Substitutions in a nanobody against a 4'-phosphopantetheinyl transferase superfamily protein

Target, a 4'-phosphopantetheinyl transferase superfamily protein from Cyanobacteriota: MLQFESKIAVKGIGIDITSIERISRLIERYDRQTLALLFAEKEINFCQLTSNPQQAYALCFAAKEAVAKALGTGLAEMDWNEIEVQIMPEKLTINLSGQATTQAEKRGIKNWLVTWFSWDNHVLVHVVAI
Starting nanobody, the first current lead: QVQLVESGGRLVQTGGSLRLSCAASGDTSSIYVNGWFRQAPGKEREFVAAIYSIVDRTYYADSVAGRFTISRDNAKNTVALQMNSLKPEDTAIYYCAAARGMRGVYAMEYWGQGTQVTVSS

Predicted structure:
């Protein structure tokens, strides 16, 4: 009973805290074509339709940073929109493409556990690569 | 279309400091990532630092973190690399590089001709 064998190997951990106000200024400053360089098209579509677009964009931004940290590369080794965040009522789902997929495959990453919450003017995203 | 010109490379002593500059000309309207790479004799070109202007994020190779600082002057359309606490291992030709969009640093499209930095004992 006291000797359990773990079946889950953690391949990486990342955390990011992002200011909602900072992201609000970013999305006000740049047009959609420029924002598509940072955010996947599906992310933009979802964020523009929510009741709180600024918070949704901030969650997407923080999740990209957290995923990149968990990969051990930062966002410097991939295009920023290759990490796509899907926001659902009770969770965030991570979809990778391009070089982001390549980096995840190198590390044997098969799934992402994502925890998030917000307070005041901030969001926090924590990811565990498995 | 985009031309990058480095300046500031020279001989400095170990422990010294040096500031490199990269001037961009041509159509720079969608250049959102700028970086510095270096190549020592007999070695492959390696990443040094990058700055992503839209999100104001910087990234550094482990070998230079805490010693080098990349910065951008949007008014002058220049990118700088401040190099402190220089070591003989930092001796290399330093290249500035750029790409359109929010590309990873290994997808750079435009490259300068390089400037030589030599760090002596």
């Amino acid at each position: 009973m006291l000797q359990f064998e773990s079946k889950i190997a953690v391949k990486g951990i990342g955390i990011d805290i992002t200011s909602i106000e900072r992201i609000s200024r970013l999305i006000e400053r740049y047009d959609r074509q420029t924002l598509a360089l940072l955010f996947a098209e599906k992310e933009i579509n979802f964020c523009q339709l929510t009741s709180n677009p600024q918070q949704a964009y901030a969650l997407c931004f923080a999740a990209k940073e957290a995923v990149a940290k968990a990969l051990g590369t930062g966002l410097a080794e991939m295009d920023w929109n290759e990490i796509e965040v899907q926001i659902m009522p009770e969770k965030l789902t991570i979809n990778l493409s391009g070089q982001a997929t390549t980096q995840a495959e190198k590390r044997g990453i098969k799934n992402w556990l994502v925890t998030w919450f917000s307070w005041d003017n901030h969001v926090l995203v924590h990811v565990v690569a498995i | 279309q985009v031309q990058l010109v480095e300046s500031g490379g020279r001989l400095v002593q170990t422990g010294g400091s040096l500031r490199l500059s990269c001037a961009a000309s041509g159509d720079t309207s969608s250049i959102y990532v700028n970086g510095w790479f270096r190549q020592a004799p007999g070695k492959e070109r390696e990443f040094v630092a990058a700055i992503y202007s839209i999100v104001d994020r910087t990234y550094y190779a482990d070998s230079v973190a805490g010693r080098f600082t990349i910065s951008r002057d949007n008014a002058k359309n220049t990118v700088a690399l401040q190099m402190n606490s220089l070591k003989p291992e930092d001796t290399a030709i330093y290249y500035c590089a750029a790409a359109r969009g929010m590309r990873g640093v290994y997808a750079m499209e435009y490259w300068g001709q390089g400037t030589q930095v030599t760090v002596s004992s």

The structures described here are computed models, and whether a substitution strengthens, weakens or preserves binding was also judged by computation, not by experiment.

1. Q: The nanobody's Y52, in CDR2, lies against A76 and W80 of the target. What does Y52->M do?
A: Predicted affinity holds steady, so the current lead keeps Y52. M52 still touches W80 but no longer A76, and the neighboring Y59 loses its contacts with G74 and W80. Methionine is also large and apolar, which probably lets it stand in for tyrosine against the W80 ring.

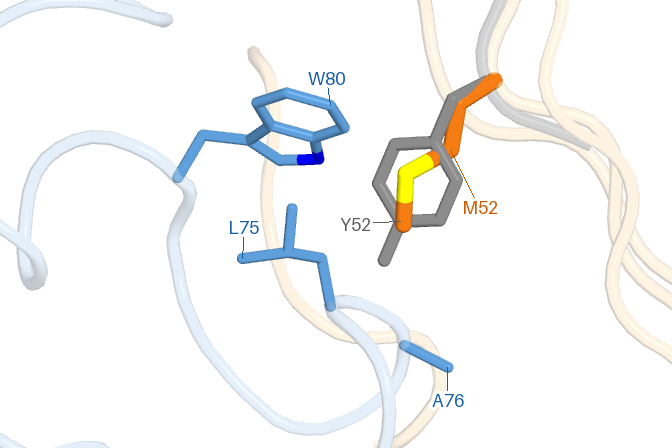
Close-up of Y52->M, with the old side chain in gray, the new one in orange and target residues L75, A76 and W80 in blue. Dashes in these pictures mark polar contacts in a single prediction; the text counts only contacts that most of the models share.

2. Q: G101, in CDR3, has no side chain and only grazes target L37. What follows from G101->Y?
A: The predicted effect is negative, and G101 stays. Y101 does pack against L37, but Y52 loses its contact with W80. The likely reason is size: a bulky ring where there was only a hydrogen may disturb neighbors that were already well placed.

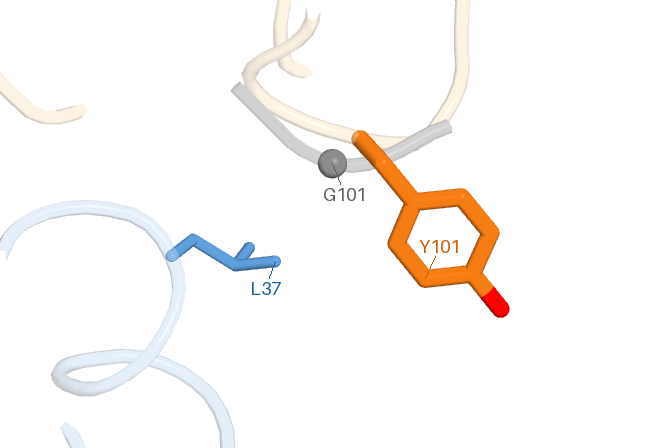
Close-up of G101->Y, with target residue L37.

3. Q: Y59, in CDR2, packs against a loop of the target (G74, L75, A76) and the nearby W80. How does the mutant Y59->W fare?
A: It ranks level with the current lead, which is left unchanged. W59 keeps L75, A76 and W80 but gives up G74. R57 of the nanobody also no longer sits close to target R22, a pairing of like charges. One aromatic side chain replaces another, which may be why so little changes.

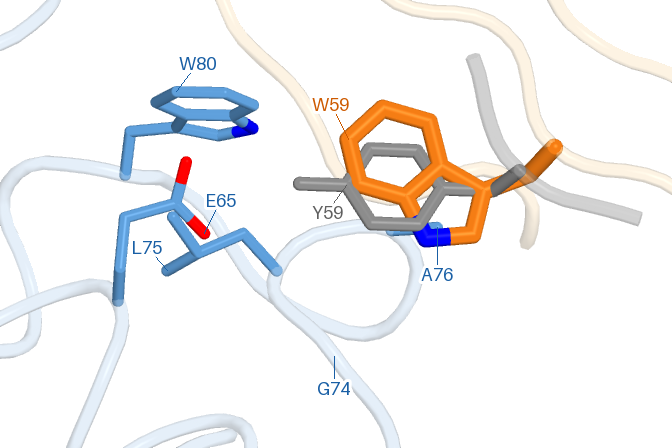
Close-up of Y59->W, with target residues E65, G74, L75, A76 and W80.

4. Q: Back at G101, beside target L37, the substitution is now G101->L. Does a greasy, non-aromatic side chain suit the spot?
A: Predicted affinity falls, and the glycine is retained. L101 packs on L37, a reasonable match of apolar groups, yet both Y52 and Y59 lose contact with W80. As with tyrosine, the added bulk probably costs more than the new contact returns.

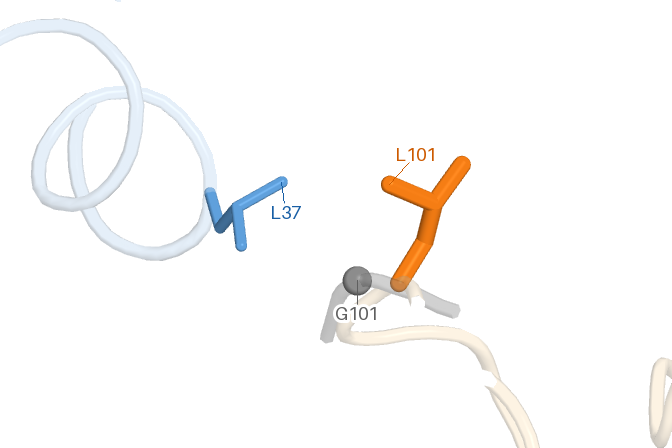
Close-up of G101->L, with target residue L37.

5. Q: Y32, in CDR1, rests on T34 and L37, in a helix of the target. What happens with Y32->D?
A: The mutant is predicted to bind less well, so Y32 remains. D32 has only a slight contact with L37 and none with T34. Aspartate is small and charged, so it probably cannot replace the broad ring that covered this patch.

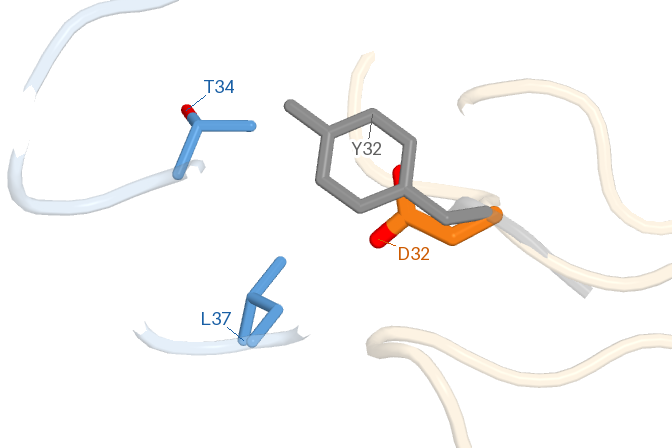
Close-up of Y32->D, with target residues T34 and L37.

6. Q: Two tyrosines change together: Y32->M, which faces T34 and L37, and Y52->F, which faces A76 and W80. What is the combined result?
A: Predicted affinity drops, and neither substitution is carried forward. M32 keeps L37 but loses T34, while F52 holds both of its former contacts. The lost T34 contact may contribute, but the pair was not separated, so the blame cannot be assigned.

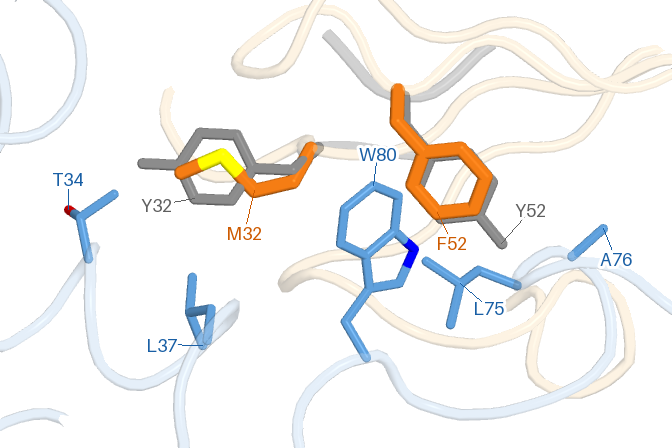
Close-up of Y52->F and Y32->M, with target residues T34, L37, L75, A76 and W80.

7. Q: In CDR3, R103 forms a salt bridge with target D79, and Y106 packs on target E77. What do R103->S and Y106->Q do together?
A: The predicted effect is negative, and both original residues stay. S103 only skims M78 and D79, whereas Q106 still packs on E77 and adds a side-chain hydrogen bond to its backbone. Losing the positive charge opposite D79 is a plausible cause, though the two substitutions were not tried apart.

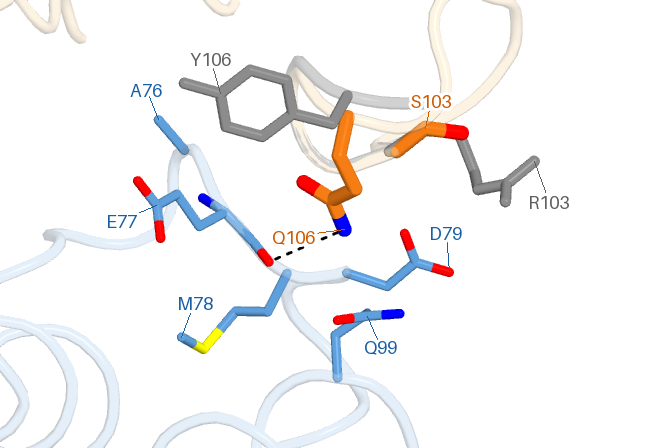
Close-up of Y106->Q and R103->S, with target residues A76, E77, M78, D79 and Q99.

8. Q: R103 is changed alone this time, by R103->D, again at the salt bridge with target D79. What does reversing the charge do?
A: Predicted affinity falls sharply, and R103 is kept. The model does not settle on a trustworthy placement for this mutant, so its contacts cannot be read. An aspartate facing an aspartate would be expected to repel, which fits the size of the loss.

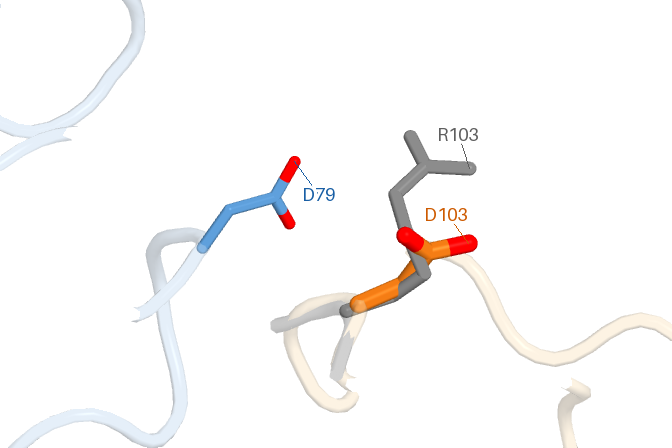
Close-up of R103->D, with target residue D79.

9. Q: Y59, against G74, L75, A76 and W80, now becomes phenylalanine. What does Y59->F, which removes only a hydroxyl, change?
A: Predicted affinity rises, and F59 enters the current lead. The ring keeps all four contacts, while R57 is no longer listed close to the like-charged R22. A less polar ring may suit these largely apolar neighbors, but the contacts alone do not settle the reason.

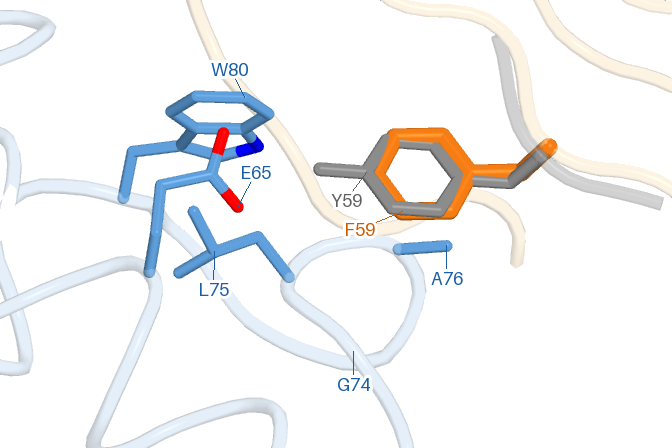
Close-up of Y59->F, with target residues E65, G74, L75, A76 and W80.

10. Q: With F59 in place, G101 beside target L37 is changed again, by G101->F. What is the effect?
A: The mutant ranks far below the current lead, and G101 stays. F101 packs on L37 and I54 gains L38, but the neighboring G104 loses its backbone-to-backbone hydrogen bond with M78. Bulk at this position again seems to be paid for elsewhere in the interface.

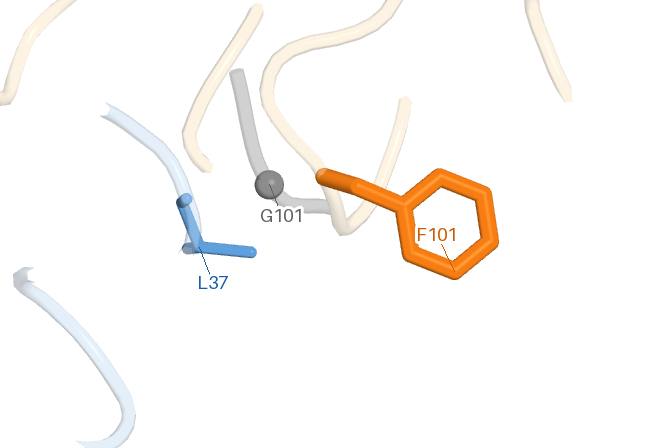
Close-up of G101->F, with target residue L37.

11. Q: G104, in CDR3, uses its backbone to hydrogen-bond with target M78 and D79. What does the long, charged side chain of G104->K do?
A: Predicted affinity falls, so G104 remains. K104 packs on E77 and M78 and keeps the bond to D79, but the one with the M78 backbone is gone, as is M102's backbone bond with W80. The large side chain probably unsettles this backbone pairing.

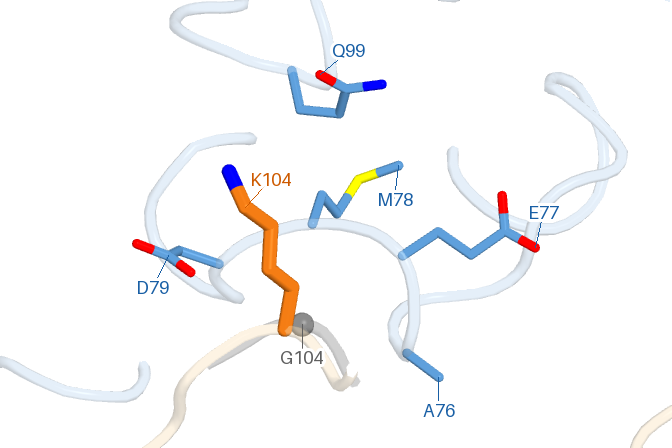
Close-up of G104->K, with target residues A76, E77, M78, D79 and Q99.

12. Q: In the current lead, Y52 packs on target W80. What does Y52->D do there?
A: Predicted affinity drops steeply, and Y52 is retained. No reliable placement emerges for the mutant, so its contacts remain unknown. A small, negatively charged side chain is a poor substitute for a ring against tryptophan, which may explain the loss.

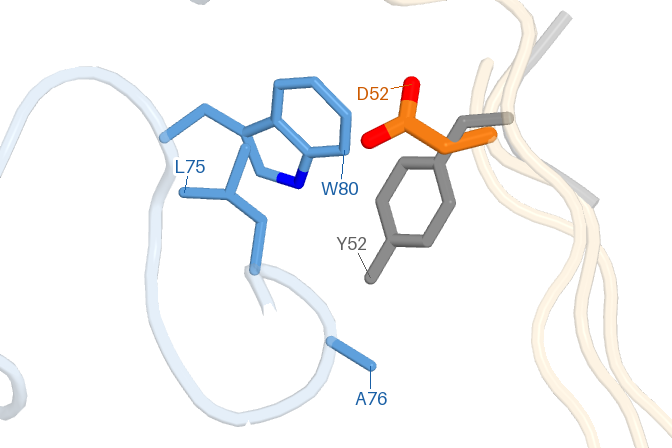
Close-up of Y52->D, with the variant laid onto the earlier design's pose and target residues L75, A76 and W80.

13. Q: V55, in CDR2, packs on target L38, F61 and W80, and its backbone hydrogen-bonds to R22. What does V55->Y bring?
A: The predicted effect is positive, and Y55 joins F59 in the current lead. The larger side chain reaches R22, I23, L26, F61 and W80 and hydrogen-bonds to R22. D56 gains a backbone bond to R22, and I54 gains L38. A ring with a polar end probably suits a pocket that is mostly apolar but includes an arginine.

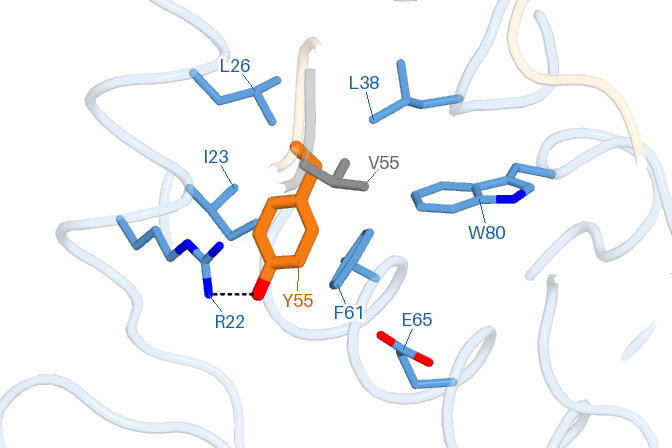
Close-up of V55->Y, with target residues R22, I23, L26, L38, F61, E65 and W80.

14. Q: Y52, on target W80, and R103, paired with target D79, change together through Y52->M and R103->G. What is the outcome?
A: Predicted affinity falls, and both original residues stay. The nanobody is modelled in a different pose, with M52 against T115 and G103 merely near P89. Glycine cannot form the salt bridge with D79, which may loosen the original arrangement, though the pair leaves each share unknown.

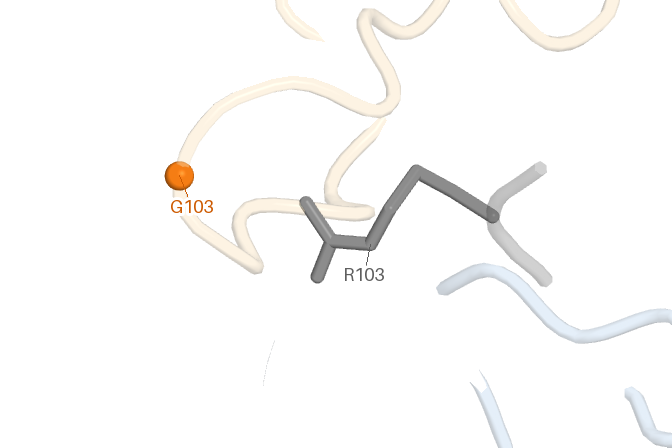
Close-up of R103->G, with the old binder laid onto the new pose and no target residue close enough to be drawn.

15. Q: Y52 packs on target W80, and I54 nestles among target L26, Y30, T34 and L38. How does the double mutant Y52->K, I54->F perform?
A: It is predicted to be far weaker, and neither substitution is kept. The model gives no dependable placement, so there are no contacts to compare. Lysine loses the aromatic ring next to W80, a possible factor, but the effect of I54->F cannot be separated from it.

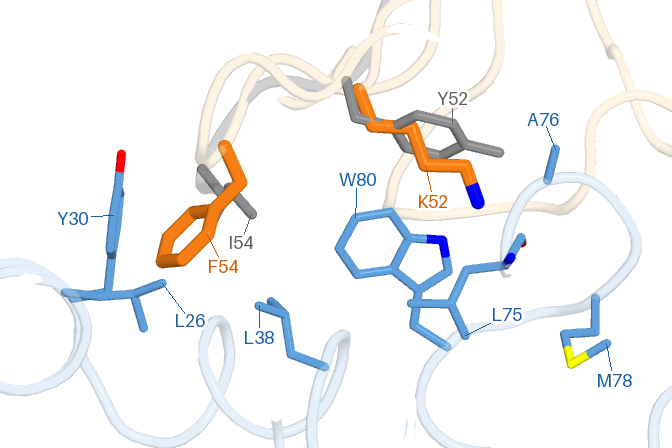
Close-up of I54->F and Y52->K, with the variant laid onto the earlier design's pose and target residues L26, Y30, L38, L75, A76, M78 and W80.

16. Q: R57, in CDR2, forms a salt bridge with target E65 and packs on W80. Can R57->Y take over?
A: Predicted affinity falls heavily, so R57 stays. Y57 still packs on W80 and hydrogen-bonds to E65, but Y55 loses its contact with W80. A neutral hydroxyl probably does not make up for a positive charge facing glutamate.

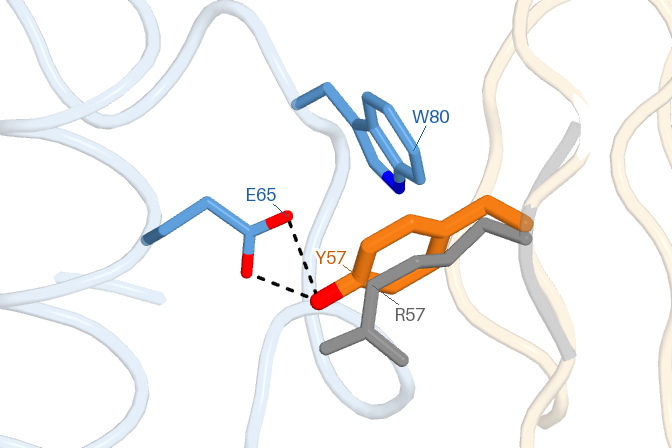
Close-up of R57->Y, with target residues E65 and W80.

17. Q: I54, among target L26, Y30, T34 and L38, and Y55, which hydrogen-bonds to R22, change together through I54->M and Y55->F. What results?
A: The predicted effect is strongly negative, and the current lead is unchanged. M54 keeps only Y30. F55 retains much of its packing and a backbone bond to R22, but has no hydroxyl to offer. Poorer packing and the lost polar contact may both matter; the pair does not show which dominates.

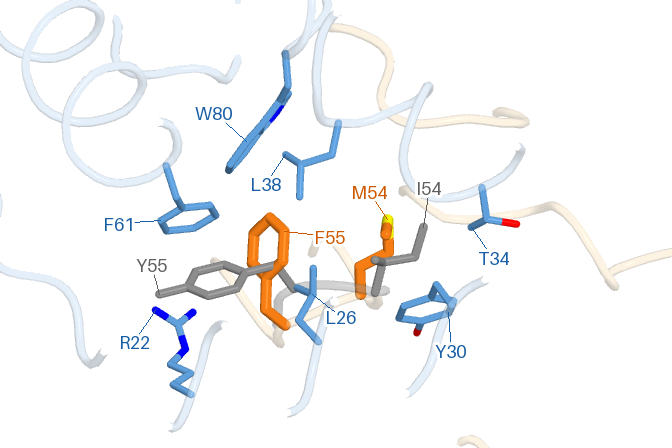
Close-up of Y55->F and I54->M, with target residues R22, L26, Y30, T34, L38, F61 and W80.

18. Q: F59 packs on target G74, L75, A76 and W80, while G104 bonds through its backbone to M78 and D79. What do F59->Y and G104->S do together?
A: Predicted affinity rises, and both enter the current lead. Y59 gives up W80 but hydrogen-bonds through its side chain to the L75 backbone; S104 keeps both backbone partners and packs on E77 and M78. Y55 loses W80, and D56 its bond to R22. The new contacts may outweigh these losses, but the gain cannot be credited to either substitution alone.

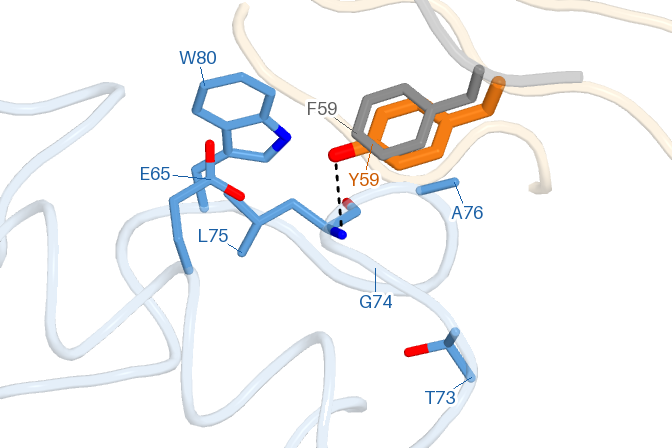
Close-up of F59->Y, with target residues E65, T73, G74, L75, A76 and W80.

Final nanobody, the best of the series, with V55->Y and G104->S relative to the start and tyrosine again at 59: QVQLVESGGRLVQTGGSLRLSCAASGDTSSIYVNGWFRQAPGKEREFVAAIYSIYDRTYYADSVAGRFTISRDNAKNTVALQMNSLKPEDTAIYYCAAARGMRSVYAMEYWGQGTQVTVSS

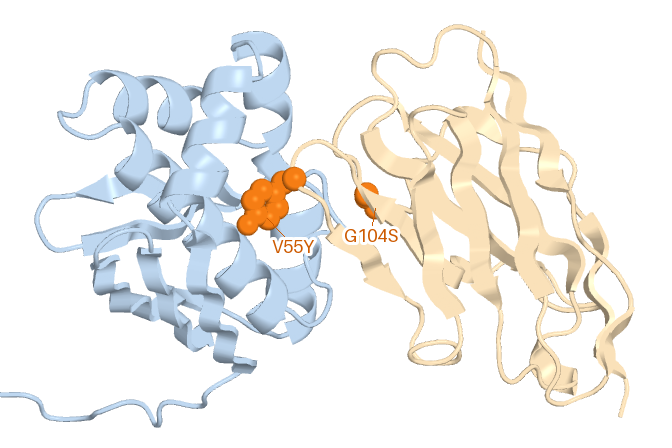
The whole final complex, with the target in pale blue, the binder in pale orange and the side chains that differ from the start as orange spheres.

Q: What does this target want from a binder?
A: The final design is predicted to bind far better than the start, though real binding is untested. The predictions favor arginine at 103 facing D79, where aspartate alone fares very badly, and arginine at 57 facing E65, where tyrosine does not suffice. They favor an aromatic side chain at 59, beside the G74 to A76 loop; whether its hydroxyl helps seems to depend on the surroundings. Tyrosine at 55 suits the pocket around R22, L26 and F61 better than valine does. Position 52, near W80, tolerates methionine in the starting design but not aspartate. At 32, tyrosine is preferred to aspartate over L37.

Position 101 is best left as glycine, since tyrosine, leucine and phenylalanine all lower predicted affinity. At 104, lysine is unfavorable, while serine appears only in a successful pair. I54 and Y106 were changed only alongside other residues, so keeping them is the cautious choice rather than a proven need.